Engineer: The target is the Fe2OG dioxygenase domain of the PKHD-type hydroxylase CYB_2270 from Synechococcus sp.

Target sequence: LIHSILISCYEAGMSYGTHTDDALMLDRHQLMRTDISFTLFLSAPEDYDGGELKIESSEGEQAYKLPAGALILYPASTLHRVEPVTRGIRYAAVSWVQS

Starting minibinder, 64 residues: MIKIFNLKDQELEKAPLEGDLYAYIIPVPVDDKTILSIIAILPEEVDSISEIDFKKAKVEITDN

The predicted pose of the binder on its target:
Amino acid sequence: LIHSILISCYEAGMSYGTHTDDALMLDRHQLMRTDISFTLFLSAPEDYDGGELKIESSEGEQAYKLPAGALILYPASTLHRVEPVTRGIRYAAVSWVQS
Amino acid sequence: MIKIFNLKDQELEKAPLEGDLYAYIIPVPVDDKTILSIIAILPEEVDSISEIDFKKAKVEITDN
């Protein structure tokens, strides 16, 4: 089961503070458990400044600014953030899956 | 656990649509029981996933 896709758009000055994703989501009248978070990078990394996806793990914090067409998956319970975008526009497709 | 997949490493299926549109279907086996299909709809024909401009594409994701 997969949530409807959301297109994420960060312009200069936008960020997202450290959080986990919701454990339950309502999608089109259906309640789903969100086990895995997905981000598909749509903007090339050279098209924006900042905007790193930072994910906390048992081995410390990791930063991801992947090429367009790269997909990253992590548990929805994982703490993460998006660093401020300071130039350009960061586009990504975001979704969640029940495993 | 963090997993990273590059769509350019996957197989590509092309289906022409009506008008000047093309659908590119990219199945990504993300674990033993889950395949995510990334569907990119473009107004132009491309020969490989590396040629897809994802900012121009209408992107859909489904599990099957």
């Amino acid at each position: 089961l997969i949530h409807s896709i959301l297109i994420s758009c960060y312009e200069a000055g936008m960020s997202y503070g450290t959080h986990t994703d919701d454990a339950l989501m309502l999608d089109r009248h259906q309640l789903m458990r969100t086990d895995i978070s997905f981000t598909l990078f749509l903007s090339a990394p050279e098209d924006y400044d900042g905007g790193e996806l930072k994910i906390e793990s048992s081995e410390g914090e990791q930063a991801y600014k992947l090429p367009a067409g790269a997909l990253i998956l992590y548990p929805a319970s994982t703490l993460h953030r998006v660093e401020p975008v300071t130039r350009g526009i960061r586009y990504a497709a975001v979704s969640w899956v029940q495993s | 656990m963090i997993k990273i997949f590059n769509l350019k490493d996957q197989e590509l299926e092309k289906a022409p649509l009506e008008g000047d549109l093309y659908a590119y279907i990219i199945p990504v086996p993300v674990d033993d029981k889950t395949i995510l299909s990334i569907i990119a709809i473009l107004p132009e024909e491309v020969d490989s996933i590396s040629e897809i401009d994802f900012k121009k594409a209408k992107v859909e994701i489904t599990d099957n």

How does it sit?

Analyst: The binder's first strand pairs with a target strand, Lys3 and Phe5 making backbone hydrogen bonds to target Leu73 and Leu71. Binder Leu36 rests on target Phe38, the loop carrying binder Phe54 and Lys55 lies by target Leu42 and Tyr91, and the last strand meets the target's N-terminal segment. All structures and binding outcomes here are computed from models, with nothing measured.

Engineer: Binder Leu36 contacts target Phe38, while Lys55 touches target Ser43 and Tyr91 and forms a salt bridge with Asp47. Is the binder improved by p.Leu36Trp with p.Lys55Tyr?

Analyst: It appears not; predicted binding worsens greatly. No reliable pose emerges. The larger rings may crowd the interface, but their effects can't be separated.

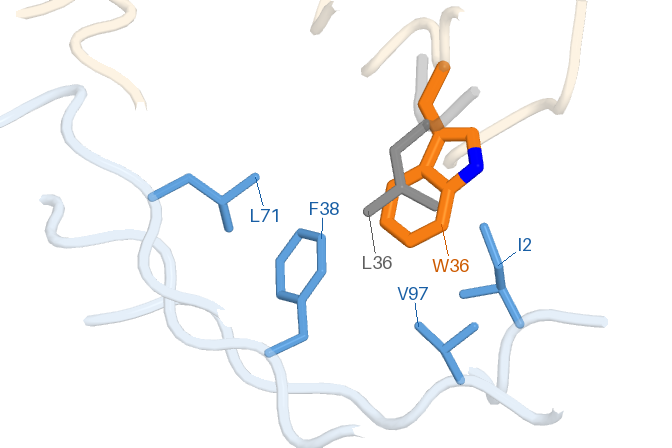
Swap p.Leu36Trp near target Ile2, Phe38, Leu71 and Val97, with the old side chain gray, the new one orange and target residues blue. Only one of the repeated predictions is pictured each time, with dashes for its possible hydrogen bonds; the text counts only contacts that most of the models share.

Engineer: Binder Met1 only grazes target Leu73, Tyr74 and Pro75, and Val59 grazes target Ile5, Leu40 and Leu42. Tell me whether p.Met1Gln with p.Val59Ile binds better or worse.

Analyst: Better, by prediction, so this becomes the incumbent. Gln1 stays peripheral, while Ile59 settles against target Ile5 and Leu42, and binder Ile38 gains contact with target Phe38. The added methyl group plausibly fills a hydrophobic gap, though neither swap is tested alone.

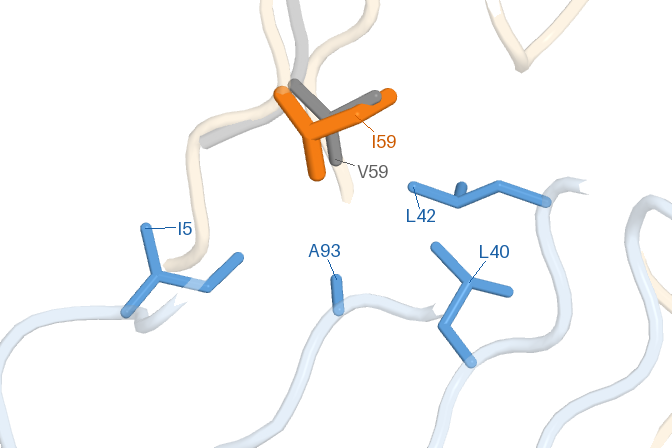
Swap p.Val59Ile beside target Ile5, Leu40, Leu42 and Ala93.

Engineer: Binder Ile2 nestles against target Ile55, Tyr64 and Ile72. Where does p.Ile2Trp land relative to the incumbent?

Analyst: Far below it in the predictions. Trp2 reaches target Ser57 and Tyr74 and hydrogen-bonds to Tyr64, but leaves Ile72, and binder Ile4 loses target Leu66. The bulky ring probably disturbs the neighboring packing.

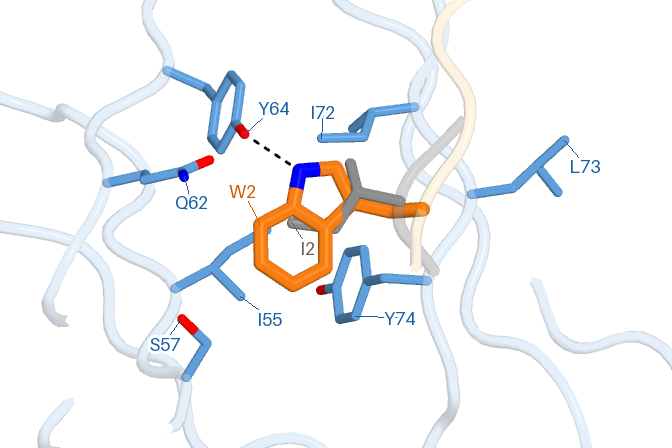
Swap p.Ile2Trp among target Ile55, Ser57, Tyr64, Ile72 and Tyr74.

Engineer: Binder Gln1 skims target Leu73 to Pro75, and Ile38 leans on target Phe38. Weaker or stronger with p.Gln1Leu and p.Ile38Asn?

Analyst: Much weaker, as modelled, with no dependable pose. I suspect the cost of burying a polar amide against an aromatic ring, but Leu1 could contribute.

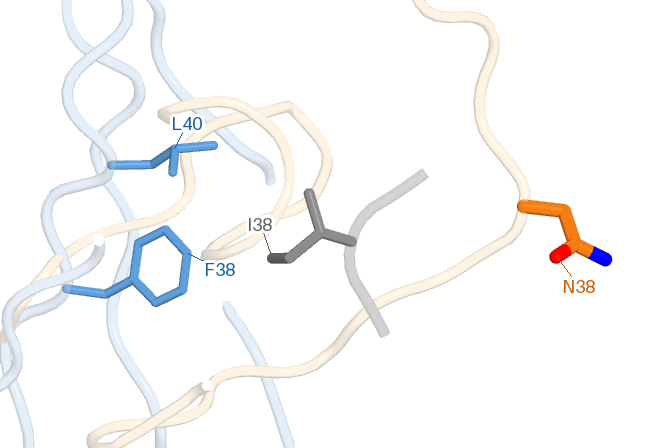
Swap p.Ile38Asn near target Phe38 and Leu40, with the variant overlaid on the earlier pose.

Engineer: Binder Phe5 covers target Leu71 and Leu73. Tell me what p.Phe5Arg does to affinity.

Analyst: It lowers predicted affinity. Arg5 keeps the backbone bond and side-chain contact with target Leu71, but gives up Leu73, which binder Lys3 now touches. A flexible, charged chain is probably a poorer cover for these leucines.

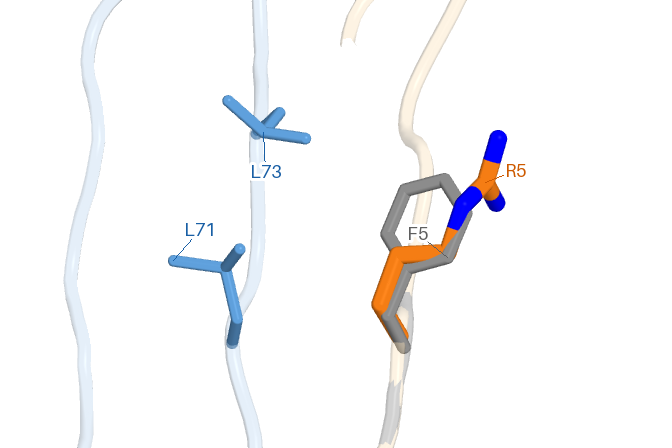
Swap p.Phe5Arg beside target Leu71 and Leu73.

Engineer: Binder Lys3 bonds to target Leu73 through its backbone, and Ile4 fits against target Tyr64, Leu66 and Ile72. Is p.Lys3Leu with p.Ile4Glu bad news?

Analyst: Yes, predicted binding falls. Leu3 adds packing on target Leu73, but Glu4 retains only Leu66. A carboxylate in that hydrophobic patch likely costs more than the leucine offers.

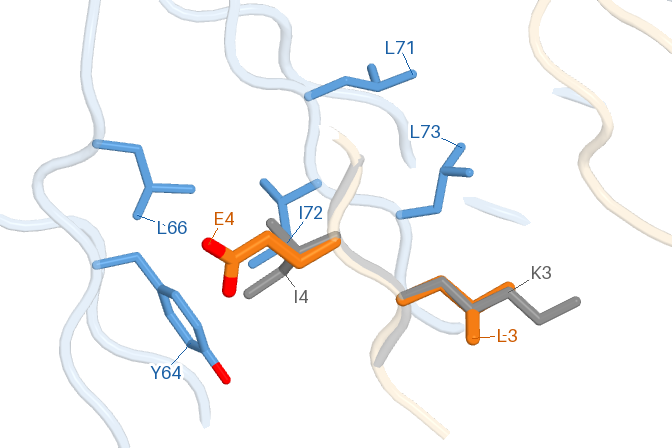
Swaps p.Ile4Glu and p.Lys3Leu by target Tyr64, Leu66, Leu71, Ile72 and Leu73.

Engineer: Binder Val30 sits on target Leu73, the backbone partner of Lys3. Do p.Lys3Met and p.Val30Glu improve the binder?

Analyst: It appears not; modelled binding is far worse. Met3 adds contact with target Leu73, while Glu30 finds no lasting partner. Trading a nonpolar contact for a charge is the likelier cause, though it isn't isolated.

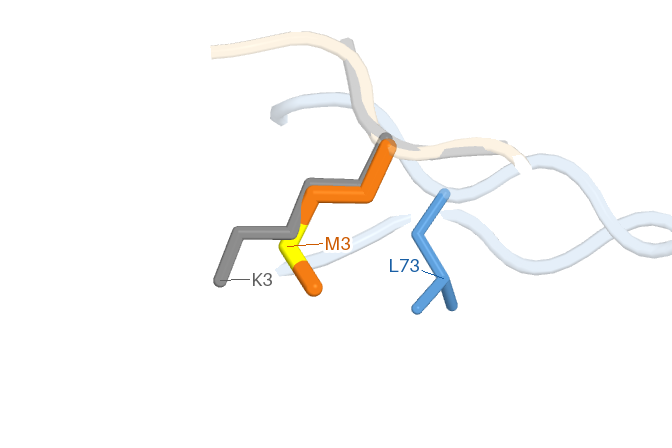
Swap p.Lys3Met next to target Leu73.

Engineer: Binder Val28 brushes target Leu71, and Phe54 lies on target Leu42, Ala68 and Gly69. Is binding better or worse with p.Val28Ala and p.Phe54His?

Analyst: Much worse, the predictions say, and the placement is uncertain. Histidine may be too polar for that surface, and alanine may loosen the binder's own packing.

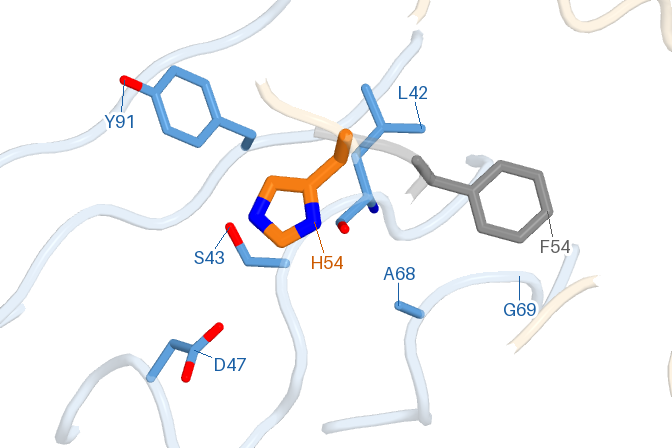
Swap p.Phe54His near target Leu42, Ala68, Gly69 and Tyr91, with the variant superposed on the earlier pose.

Engineer: Binder Lys55 has its salt bridge to target Asp47 and contacts with Ser43 and Tyr91. Where does p.Lys55Asn land?

Analyst: Below the incumbent in predicted binding. Asn55 hydrogen-bonds to target Ser43 but loses the salt bridge and Tyr91. The short amide probably can't replace the lysine's hydrocarbon stretch against the ring, and the lost charge may count too.

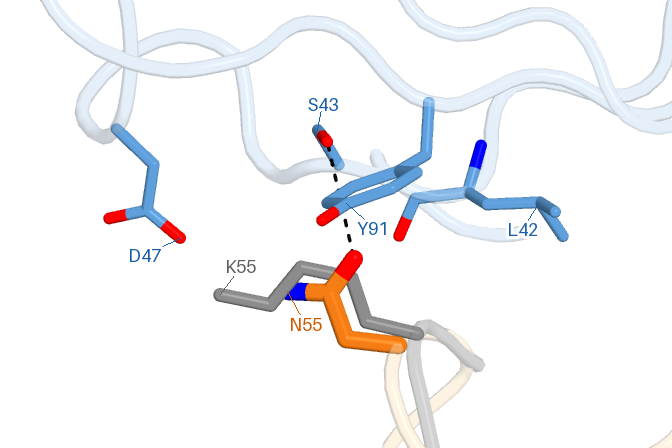
Swap p.Lys55Asn among target Leu42, Ser43, Asp47 and Tyr91.

Engineer: Binder Ile4 contacts target Tyr64, Leu66 and Ile72, and Phe54 covers target Leu42, Ala68 and Gly69. Weaker or stronger with p.Ile4His and p.Phe54Leu?

Analyst: Predicted to be far weaker, with no trustworthy pose to inspect. One hydrophobic contact turns polar and another shrinks, and either could be responsible.

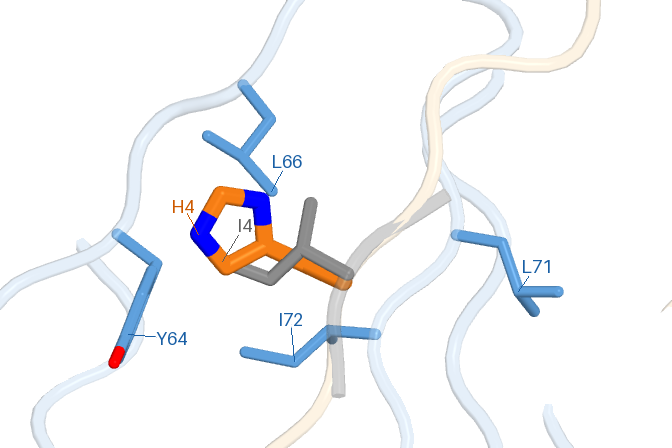
Swap p.Ile4His near target Tyr64, Leu66, Leu71 and Ile72.

Engineer: Binder Ile61 meets target Ile2, Ile5 and Phe38. What does p.Ile61Val do to affinity?

Analyst: It raises predicted affinity, making this design the incumbent. Val61 has the same partners, so the contacts don't explain the gain. Perhaps the smaller branched side chain fits a tight space more easily.

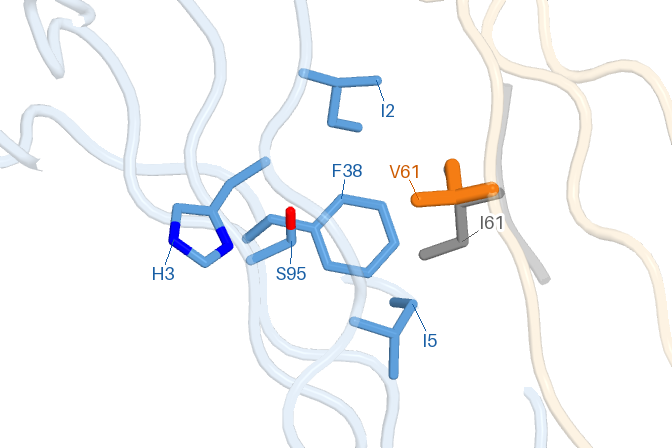
Swap p.Ile61Val beside target Ile2, Ile5, Phe38 and Ser95.

Engineer: Binder Phe5 rests on target Leu71 and Leu73, and Val30 also on Leu73. Is p.Phe5Gln with p.Val30Ala bad news?

Analyst: Yes, the predicted loss is large. Gln5 keeps only its backbone bond, and Ala30 hardly reaches target Leu73. Binder Lys3 and Val28 pick up contacts with the leucines, apparently too little to replace the lost nonpolar cover.

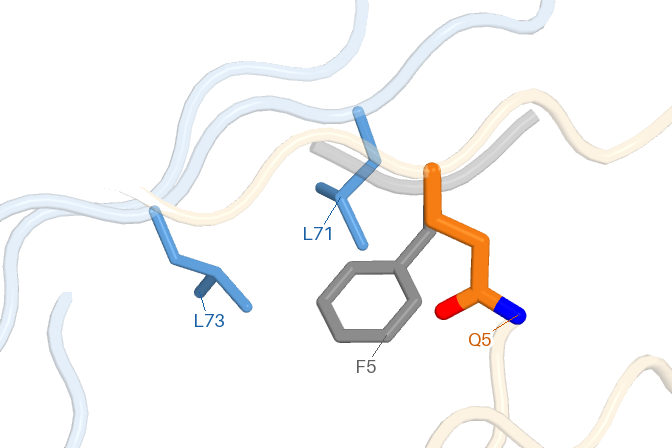
Swap p.Phe5Gln beside target Leu71 and Leu73.

Engineer: Back to binder Ile4, against target Tyr64, Leu66 and Ile72. Is the binder improved by p.Ile4Phe alone?

Analyst: It appears not; predicted binding worsens. Phe4 touches the same residues, leaving no clear explanation. The site may prefer isoleucine's compact, branched shape to a flat ring.

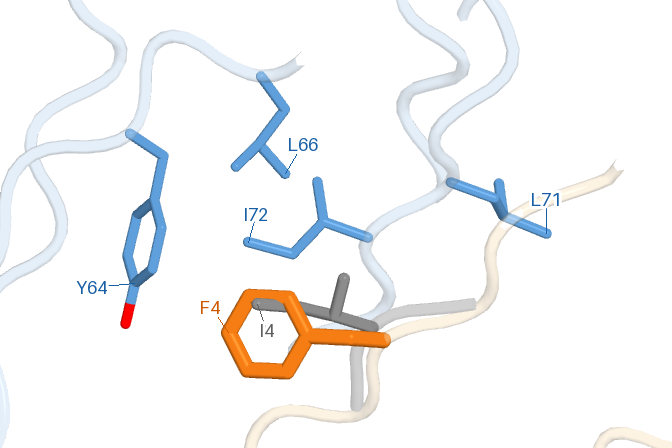
Swap p.Ile4Phe among target Tyr64, Leu66, Leu71 and Ile72.

Engineer: Binder Lys55 engages target Ser43, Asp47 and Tyr91. Asp63 touches target Leu1 and Ile2 and hydrogen-bonds to the Leu1 backbone. Better or worse with p.Lys55Val and p.Asp63Ser?

Analyst: Better in the models, and both swaps join the incumbent. Val55 gives up the salt bridge and contacts target Leu42 and Tyr91. Ser63 keeps the hydrogen bond and target Ile2. Nonpolar packing may be worth more here than the ion pair, though the serine could share the credit.

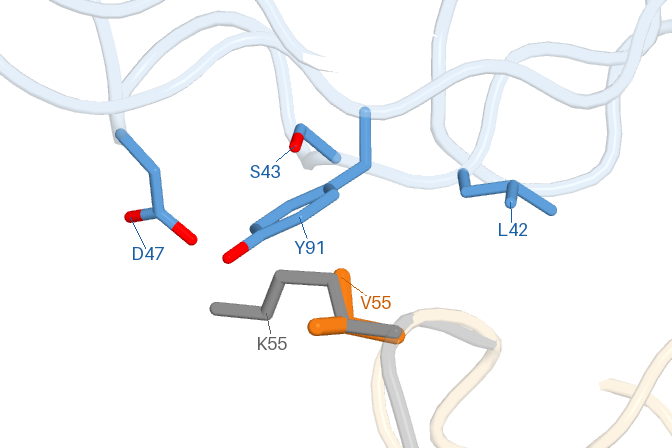
Swap p.Lys55Val among target Leu42, Ser43, Asp47 and Tyr91.

Engineer: Binder Phe54 spans target Leu42, Ala68 and Gly69, while Glu60 just brushes target Ile5. Where does p.Phe54Pro with p.Glu60Gly land?

Analyst: Far below the incumbent, by prediction. The pose shifts: Pro54 meets target Leu42 and Tyr91, binder Ile49 moves onto target Leu40 and Gly69, and binder Leu7 loses its packing there. Gly60 stays marginal. Proline may reshape the loop, and glycine may loosen the strand.

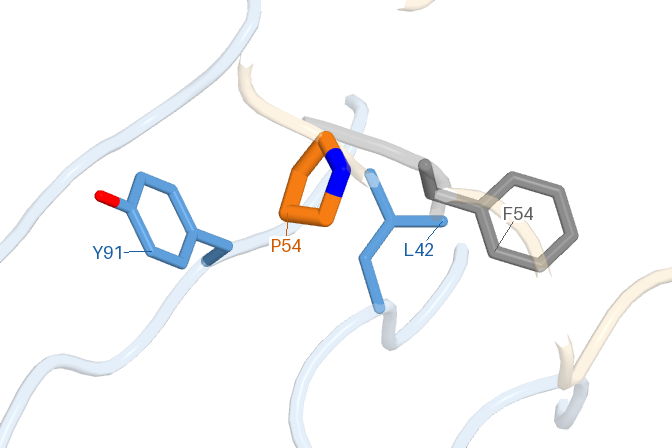
Swap p.Phe54Pro by target Leu42 and Tyr91, with the old binder overlaid on the new pose.

Engineer: Binder Ile4 still has target Tyr64, Leu66 and Ile72, and Glu60 still grazes target Ile5. Weaker or stronger with p.Ile4Asn and p.Glu60Asn?

Analyst: Weaker, as computed. Asn4 holds only target Ile72, Asn60 remains peripheral, and binder Ile59 slips off target Ile5. Lost hydrophobic packing in both regions probably contributes.

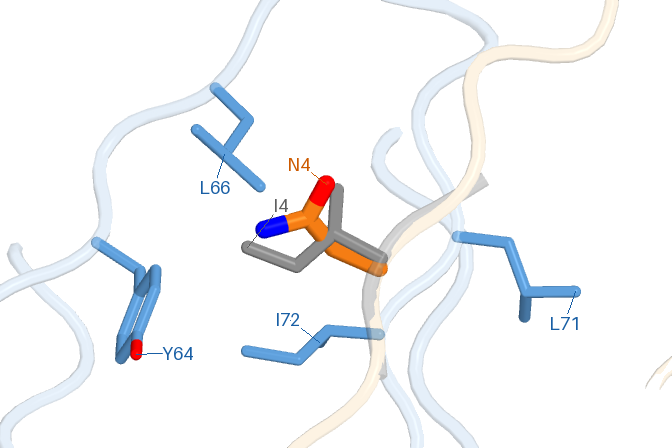
Swap p.Ile4Asn near target Tyr64, Leu66, Leu71 and Ile72.

Engineer: With binder Ile4 in that same patch and Ile38 on target Phe38, what do p.Ile4Leu and p.Ile38Lys do to affinity?

Analyst: They lower predicted affinity sharply, and no convincing pose forms. A buried charge at binder position 38 seems the harsher change, echoing the asparagine design, but leucine isn't cleared.

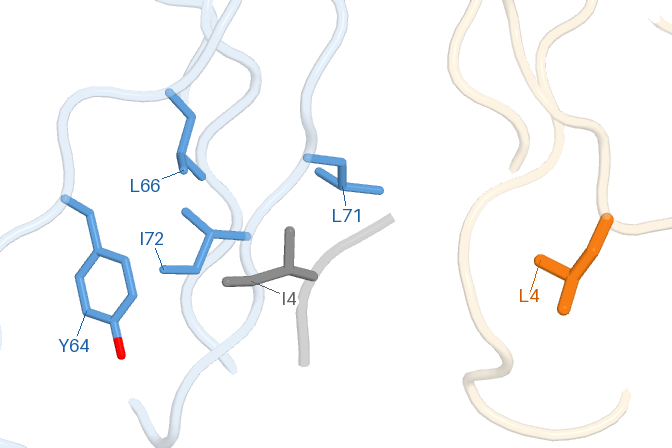
Swap p.Ile4Leu near target Tyr64, Leu66 and Ile72, with the variant placed on the earlier pose.

Engineer: Binder Val61 tucks against target Ile2, Ile5 and Phe38. Is p.Val61Lys bad news?

Analyst: Yes, very bad for predicted binding. Lys61 keeps those partners and adds hydrogen bonds to target Ser95 and the His3 backbone. However, binder Leu36 loses target Ile2 and Leu73, and binder Ile59 loses target Ile5. The long, charged chain seems to wedge its neighbors away.

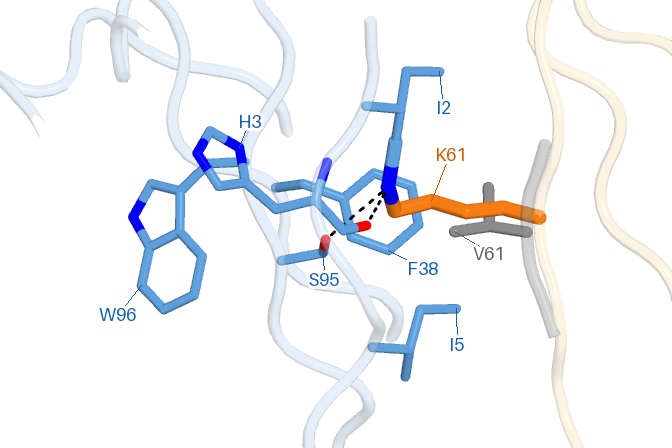
Swap p.Val61Lys among target Ile2, His3, Ile5, Phe38 and Ser95.

Engineer: Binder Val55 contacts target Leu42 and Tyr91. Is the binder improved by p.Val55Asn?

Analyst: It appears not; modelled binding worsens. Asn55 keeps target Tyr91 but loses Leu42. With Ser63 unchanged, this suggests that nonpolar contact at position 55 matters in itself.

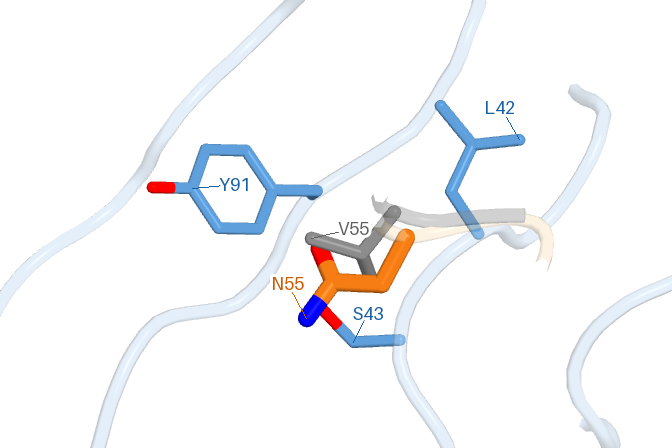
Swap p.Val55Asn beside target Leu42, Ser43 and Tyr91.

Engineer: Which design is best overall?

Analyst: The one carrying p.Met1Gln, p.Lys55Val, p.Val59Ile, p.Ile61Val and p.Asp63Ser. Its predicted binding is far better than the starting design's, and its interface is modelled with confidence.

Final sequence: QIKIFNLKDQELEKAPLEGDLYAYIIPVPVDDKTILSIIAILPEEVDSISEIDFVKAKIEVTSN

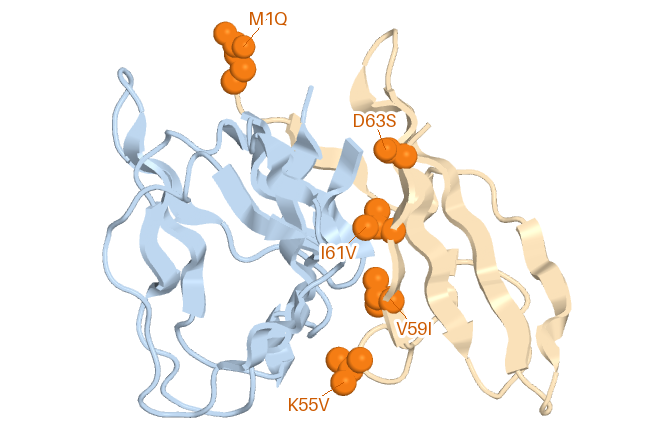
The whole final complex, with the target pale blue, the binder pale orange and side chains that differ from the start as orange spheres.

Engineer: What does this target want from a binder?

Analyst: The predictions favor backbone pairing from binder positions 3, 5 and 7 to target Leu73, Leu71 and Gly69, surrounded by well-fitted hydrophobic side chains. That means isoleucines at binder positions 2 and 4 by target Tyr64 and Ile72, and phenylalanine at 5 over target Leu71. Compact aliphatic residues suit binder position 61 by target Ile2 and Ile5, and 55 by target Leu42 and Tyr91, with valine best among those tried.

On evidence from paired swaps only, they also favor binder Val30 on target Leu73, Leu36 and Ile38 on target Phe38, and Phe54 and Ile59 around target Leu42. Binder positions 1 and 63 accept polar residues.

The models argue against larger rings at binder positions 2 and 4, and against polar or charged groups inside the hydrophobic patches, even when they add hydrogen bonds.